Interviewer: What surface does the binder cover on this target, a PTS EIIA type-2 domain-containing protein from unclassified Elusimicrobiota?

The target sequence: MSWFQKKPAEPSVESPKAAPPERVTKGLKVASILTSDTILFPAAGQDKAAVLLALAAAVCEKAGISDWNSFLAKVQEREQGISTTLDTGLSLPHARMDGISNILAGMAILKKPISDPKQADLSIRVMFLFFSPNRQDAFPMHLQLLRGVSSLFQPPLIDQLTASSSPAAALELVKKLEA

The starting minibinder: SRRRRRLREELLEAAIALLQPIASGQKDPRVRLSPDASEESRRFARRLKARVRGKSKERAEQIVISAAEALAQ

Designer: It covers a largely hydrophobic patch with polar edges. The target contributes a helical stretch with F139, L143, L146 and R147, loop residues I82, T84, L86 and L92, and polar groups such as R78, D87, D121 and Q154. The binder meets them with its first and third helices and a loop. All structures and binding effects here come from computation, not measurement.

Interviewer: One candidate changes the starting binder from E to Y at position 9, A to F at 17, I to Y at 65 and A to M at 72. What happens?

Designer: It is expected to be a much weaker binder, with no reliable placement on the target. Originally, binder A17 rests against target I82 and A72 against F139, while I65 grazes L143 and R147, and E9 has no steady partner. Larger side chains may crowd the interface, but no single mutation can be blamed.

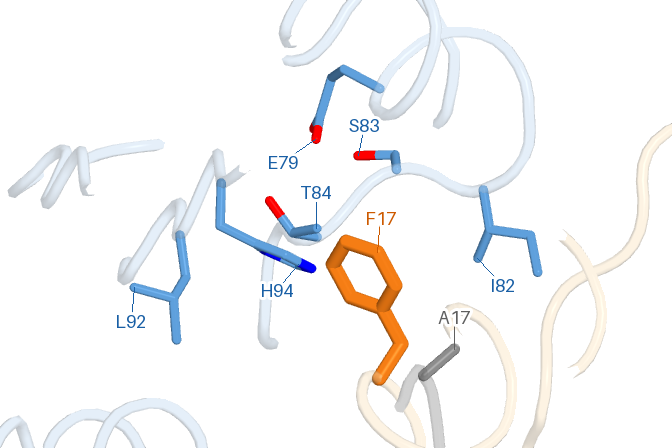
A to F at position 17 near target I82, T84 and H94, overlaid on the earlier pose, with the old side chain gray, the new one orange and target residues blue. In every panel, a dashed line is a polar contact in that particular model; the text counts only contacts that most of the models share.

Interviewer: What about A to S at position 17, P to A at 21, A to M at 23 and E to K at 69?

Designer: A large predicted loss, again without a dependable pose. These binder positions originally touch target I82, L86, R147 and the F139/L143 pair, respectively. With no new contacts to inspect, the cause stays open.

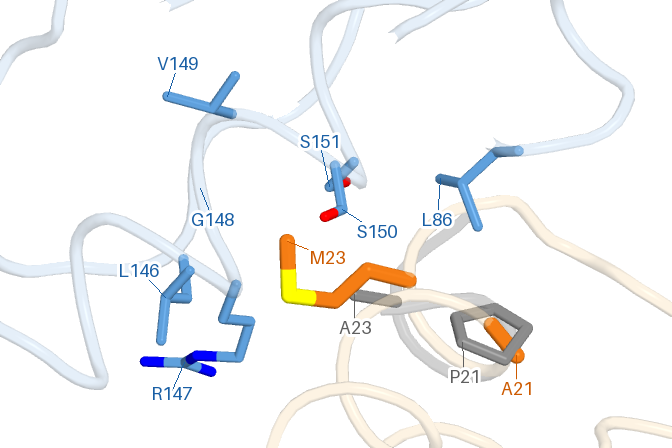
A to M at position 23 and P to A at 21, overlaid on the earlier pose near target L86, R147 and S150.

Interviewer: And E to G at position 13, I to L at 16, E to N at 61 and I to V at 65?

Designer: The modelled interaction gets much weaker, and the binder sits differently. Its position 13 leaves target R78, and 16 moves from L146 to P140, L143 and Q144. Binder N61 hydrogen-bonds to target Q136, away from R147, while V65 meets R96, F139 and L143. Glycine may loosen the first helix, though its effect isn't isolated.

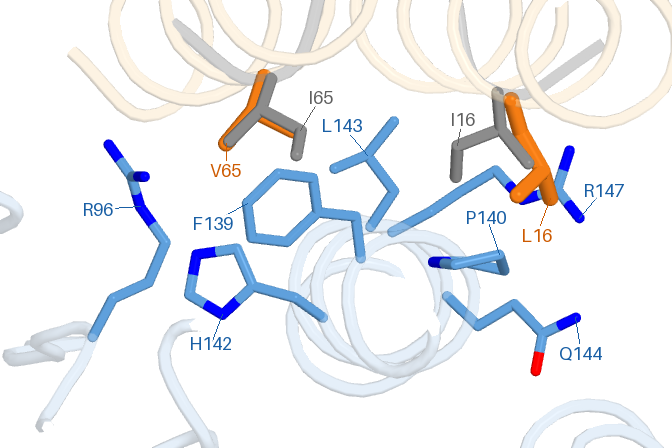
I to L at position 16 and I to V at 65 near target R96, F139 and L143, with the old binder overlaid on the new pose.

Interviewer: How does L to E at position 19 fare alone?

Designer: It is predicted to destabilize the complex severely, and no convincing pose emerges. Binder L19 only brushes target L143, L146 and R147. Glutamate could in principle pair with that arginine, but placing a charge among leucines probably costs too much.

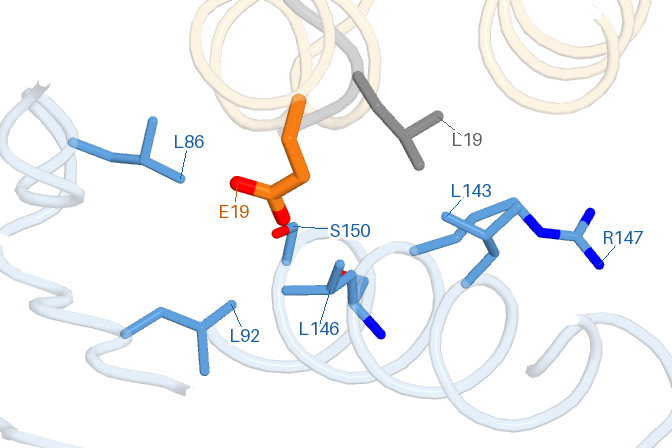
L to E at position 19, overlaid on the earlier pose near target L143, L146 and R147.

Interviewer: What does A to E at position 72 do?

Designer: It brings a predicted gain, and this candidate becomes the incumbent. Binder A72 lies against target F139. Glutamate keeps that contact and reaches target R96 to form a salt bridge, the likely source of the improvement.

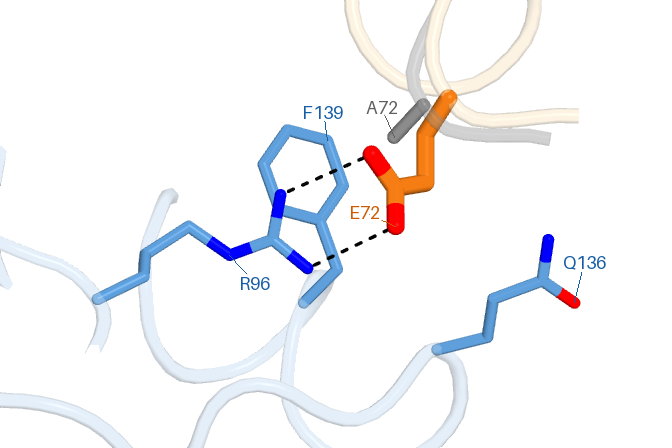
A to E at position 72 near target R96 and F139, with the old binder overlaid on the new pose.

Interviewer: With E72 carried forward, what about Q to M at position 20?

Designer: The modelled interaction is about unchanged, so the incumbent stays. Binder Q20 hydrogen-bonds to the backbone of target T84 and touches L86 and L92. Methionine gives up the bond but nestles against those same residues, apparently an even trade.

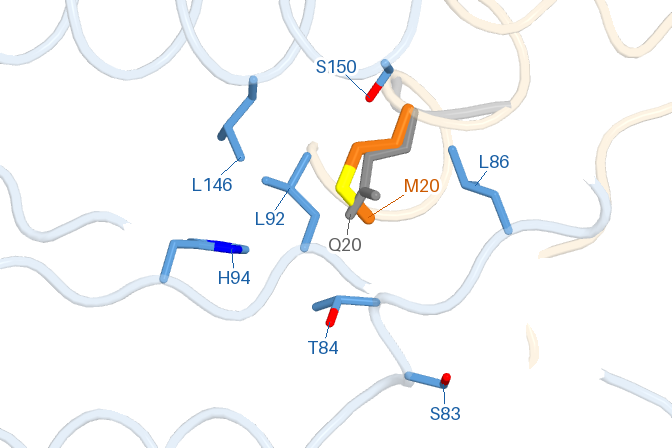
Q to M at position 20 beside target T84, L86 and L92.

Interviewer: And A to S at position 70?

Designer: It scores level with the incumbent in the predictions and isn't kept. Neither side chain makes lasting contact with the target, so the added hydroxyl has little to offer.

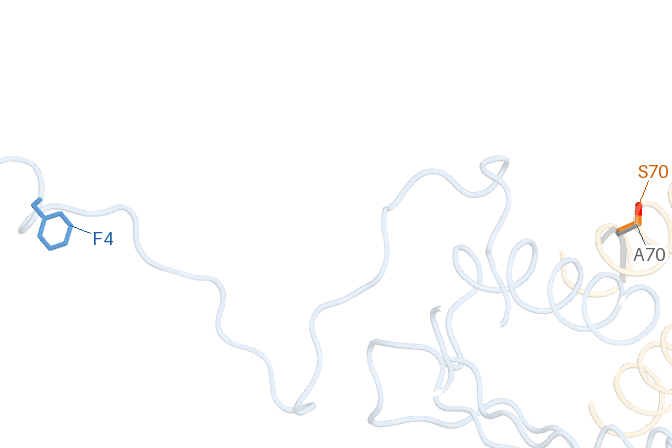
A to S at position 70, with target F4.

Interviewer: Take S to A at position 24, R to P at 32, Q to E at 62 and E to L at 69.

Designer: That candidate is expected to bind far more weakly. Binder position 32 loses its salt bridge to target D121, and proline might distort the loop. Position 24 keeps its backbone hydrogen bond to target Q154, 62 stays out of contact, and L69 adds P140 to F139 and L143. Binder E13 even gains a salt bridge to target R78, so the contacts explain the size of the drop poorly.

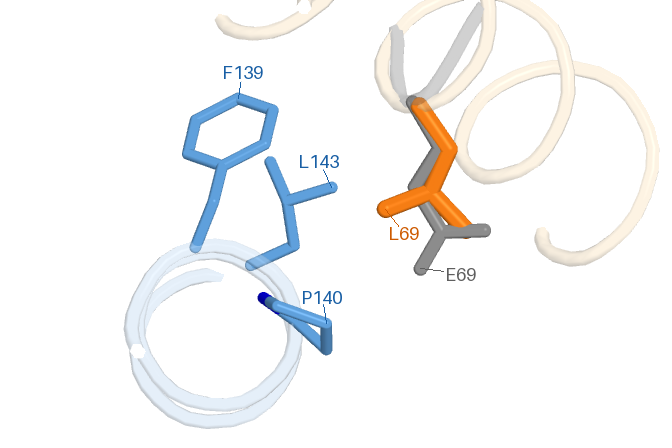
E to L at position 69 beside target F139, P140 and L143.

Interviewer: What comes of Q to G at position 26?

Designer: The modelled interaction gets weaker. Binder Q26 hydrogen-bonds from the loop to target D87, whereas glycine makes no steady contact. The missing bond is a plausible cause, perhaps along with a floppier loop.

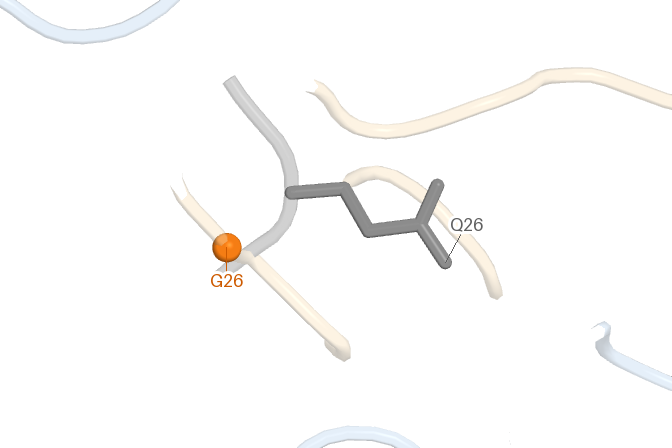
Q to G at position 26, with the old binder overlaid on the new pose and no target residue close enough to draw.

Interviewer: How about E to D at position 13, Q to M at 20, P to L at 21 and S to A at 24?

Designer: Together they are predicted to stabilize the complex, and all four enter the new incumbent. Binder D13 adds a salt bridge to its contact with target R78. M20 lies against target T84, L86 and L92, L21 takes over proline's contact with L86, and A24 keeps the backbone bond to Q154.

Elsewhere, binder K57 leaves the like-charged target R147 and hydrogen-bonds to S151. Binder I16 gains target L143, and V31 picks up I82 as A17 slips off it. Methionine alone made no clear difference, so the gain presumably needs some of the other mutations.

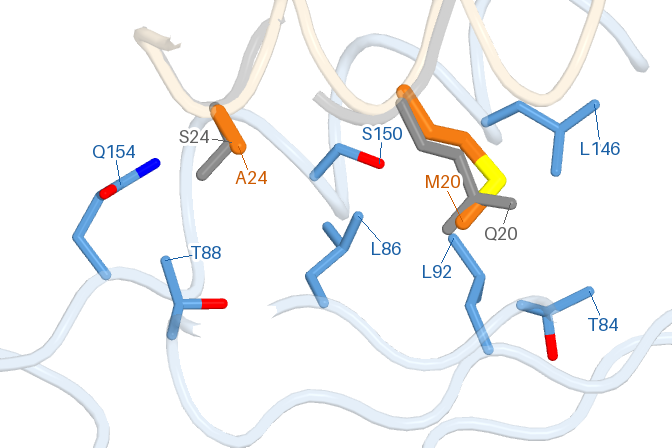
Q to M at position 20 and S to A at 24 near target T84, L86, L92 and Q154.

Interviewer: From there, what about A to S at position 24, R to K at 32, S to P at 34 and V to I at 52?

Designer: There is no clear predicted change, and the incumbent holds. Binder S24 retains the backbone bond to target Q154, and I52, like valine, stays off the target. K32 loses arginine's bonds to target Q119 and D121, and binder K57 releases S151, while P34 gains I82. Those polar links therefore seem dispensable in this combination.

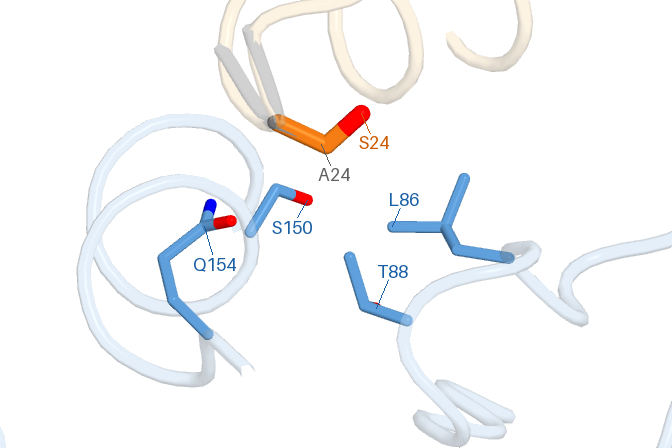
A to S at position 24 near target L86, S150 and Q154.

Interviewer: And L to K at position 11?

Designer: Predicted binding stays much the same, so it isn't adopted. Binder D13 picks up target I82, but position 11 itself has no steady partner before or after, which may be why it tolerates a charge.

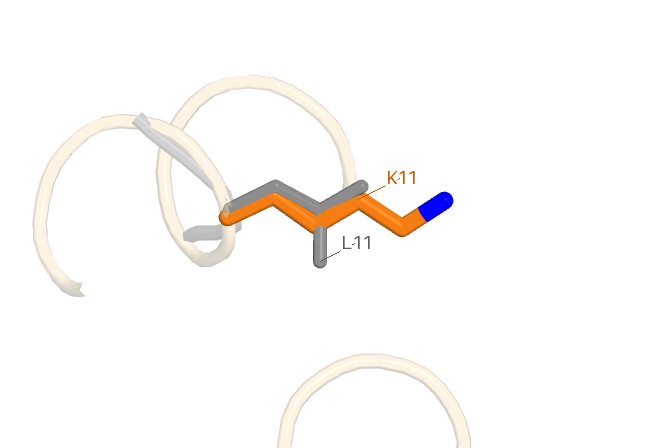
L to K at position 11, with no target residue close enough to draw.

Interviewer: What about L to I at position 12?

Designer: The candidate ties with the incumbent in the predictions and is set aside. Either hydrophobic side chain meets target F139. Binder E69 gains target L143 while V31 loses I82, with no apparent net effect.

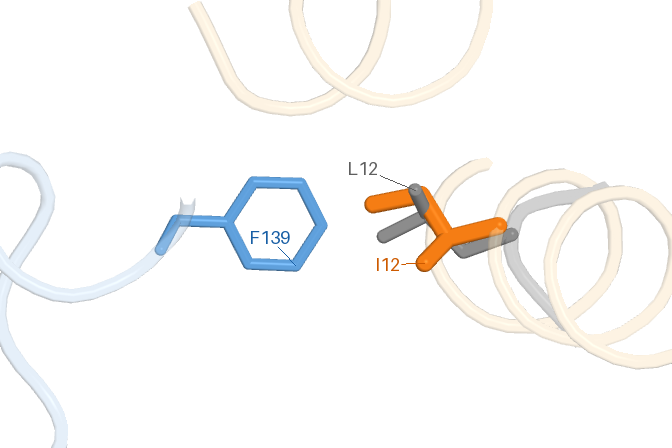
L to I at position 12 beside target F139.

Interviewer: Consider E to R at position 10, A to M at 23, R to E at 32 and E to H at 69.

Designer: The result is a predicted loss. Binder E32 drops the bonds to target Q119 and D121, and its negative charge may repel that aspartate. Position 10 loses a faint touch on target I82, and binder K57 lets go of S151. M23 keeps alanine's contacts with target R147, S150 and S151. H69 adds target P140 and L143, and binder E61 forms a salt bridge with R147, evidently without compensating.

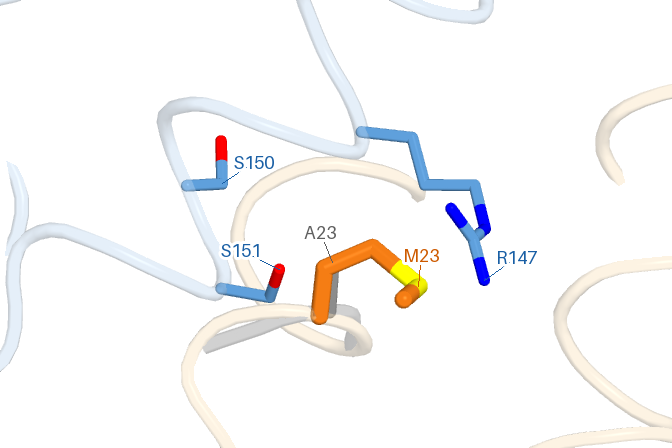
A to M at position 23 near target R147, S150 and S151, with the old binder overlaid on the new pose.

Interviewer: What does S to A at position 38 do?

Designer: It leaves the modelled interaction essentially as it is, and isn't retained. This binder loop position stays clear of the target either way, although binder M20 picks up target S150.

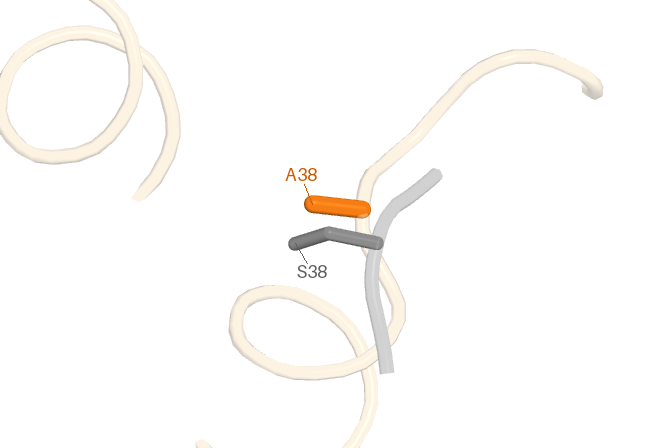
S to A at position 38, with no target residue close enough to draw.

Interviewer: And E to L at position 10, L to A at 19, A to P at 24 and L to F at 33?

Designer: It scores far below the incumbent in the predictions, with no trustworthy pose. In the incumbent, binder L19 leans on target R147, A24 bonds to Q154, and L33 touches I82, which E10 merely skims. Shrinking L19 could leave a gap and proline could disturb the helix, but these effects can't be separated.

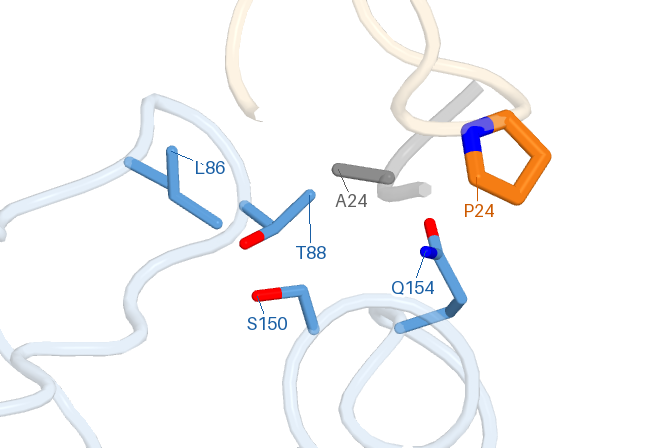
A to P at position 24, overlaid on the earlier pose near target L86, S150 and Q154.

Interviewer: How does A to Q at position 17 fare?

Designer: It is expected to bind about equally well, so alanine stays. Binder A17 hardly reaches target I82, whereas glutamine rests on it and hydrogen-bonds to the backbone of S83. Binder D13 and M20 gain contacts too, but V31 loses target I82. Additional contacts don't guarantee a predicted gain.

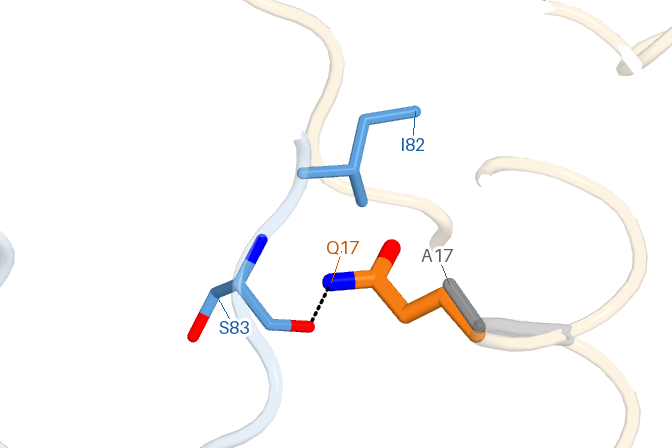
A to Q at position 17 beside target I82 and S83.

Interviewer: What about L to F at position 12, A to D at 14, L to F at 19 and E to Q at 72?

Designer: These are predicted to destabilize the complex greatly. Binder F12 still meets target F139, D14 presses a charge against hydrophobic I82, and F19 spreads from R147 onto L143 and L146. Q72 reduces the salt bridge with target R96 to a hydrogen bond. Binder E61 gains a bridge to target R147, but binder I16, A23 and K57 lose contacts. Crowding and the neutralized E72 are both plausible contributors.

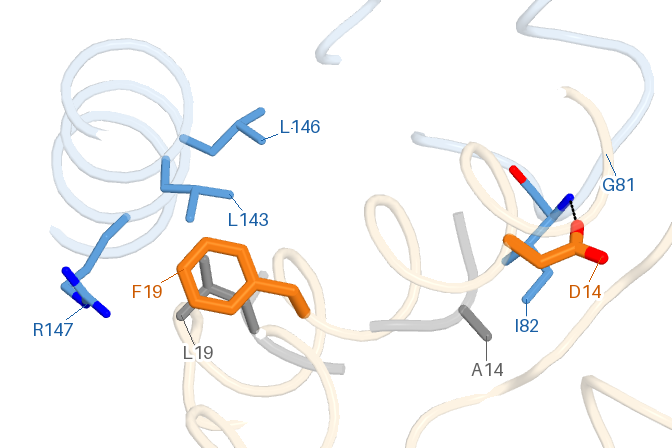
L to F at position 19 and A to D at 14 near target I82, L143, L146 and R147.

Interviewer: Which design comes out best overall?

Designer: The incumbent carrying D13, M20, L21, A24 and E72. It is expected to be a much stronger binder than the start, and its interface is predicted with confidence.

Its sequence: SRRRRRLREELLDAAIALLMLIAAGQKDPRVRLSPDASEESRRFARRLKARVRGKSKERAEQIVISAAEALEQ

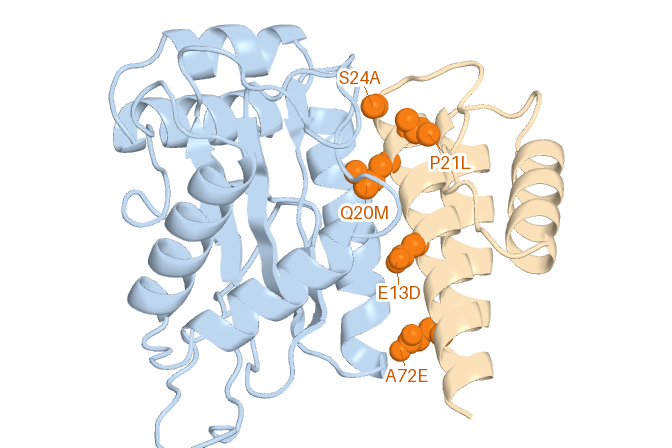
The whole final complex, with the target pale blue, the binder pale orange and side chains that differ from the start as orange spheres.

Interviewer: So what does this target want from a binder?

Designer: The predictions favor a hydrophobic center bordered by matched charges. Binder L12, I16, L19, I65 and A68 cover the target's helical face from F139 to R147, while M20, L21, V31 and L33 cover its loop residues from I82 to L92. At the edges, the best design sets acidic D13 against target R78 and E72 against R96, with the clearest evidence for E72.

They also favor keeping binder Q26 for its hydrogen bond to target D87, alanine or serine at 24, whose backbone bonds to Q154, and a positive residue at 32 near D121. Binder positions 11, 38 and 70 tolerate the substitutions tried. The predictions argue against glutamate at 19 and glycine at 26. Less certainly, since these appear only in combinations, they discourage aromatics at 17, 19 or 65, glycine at 13, proline at 24 or 32, and an acid at 32.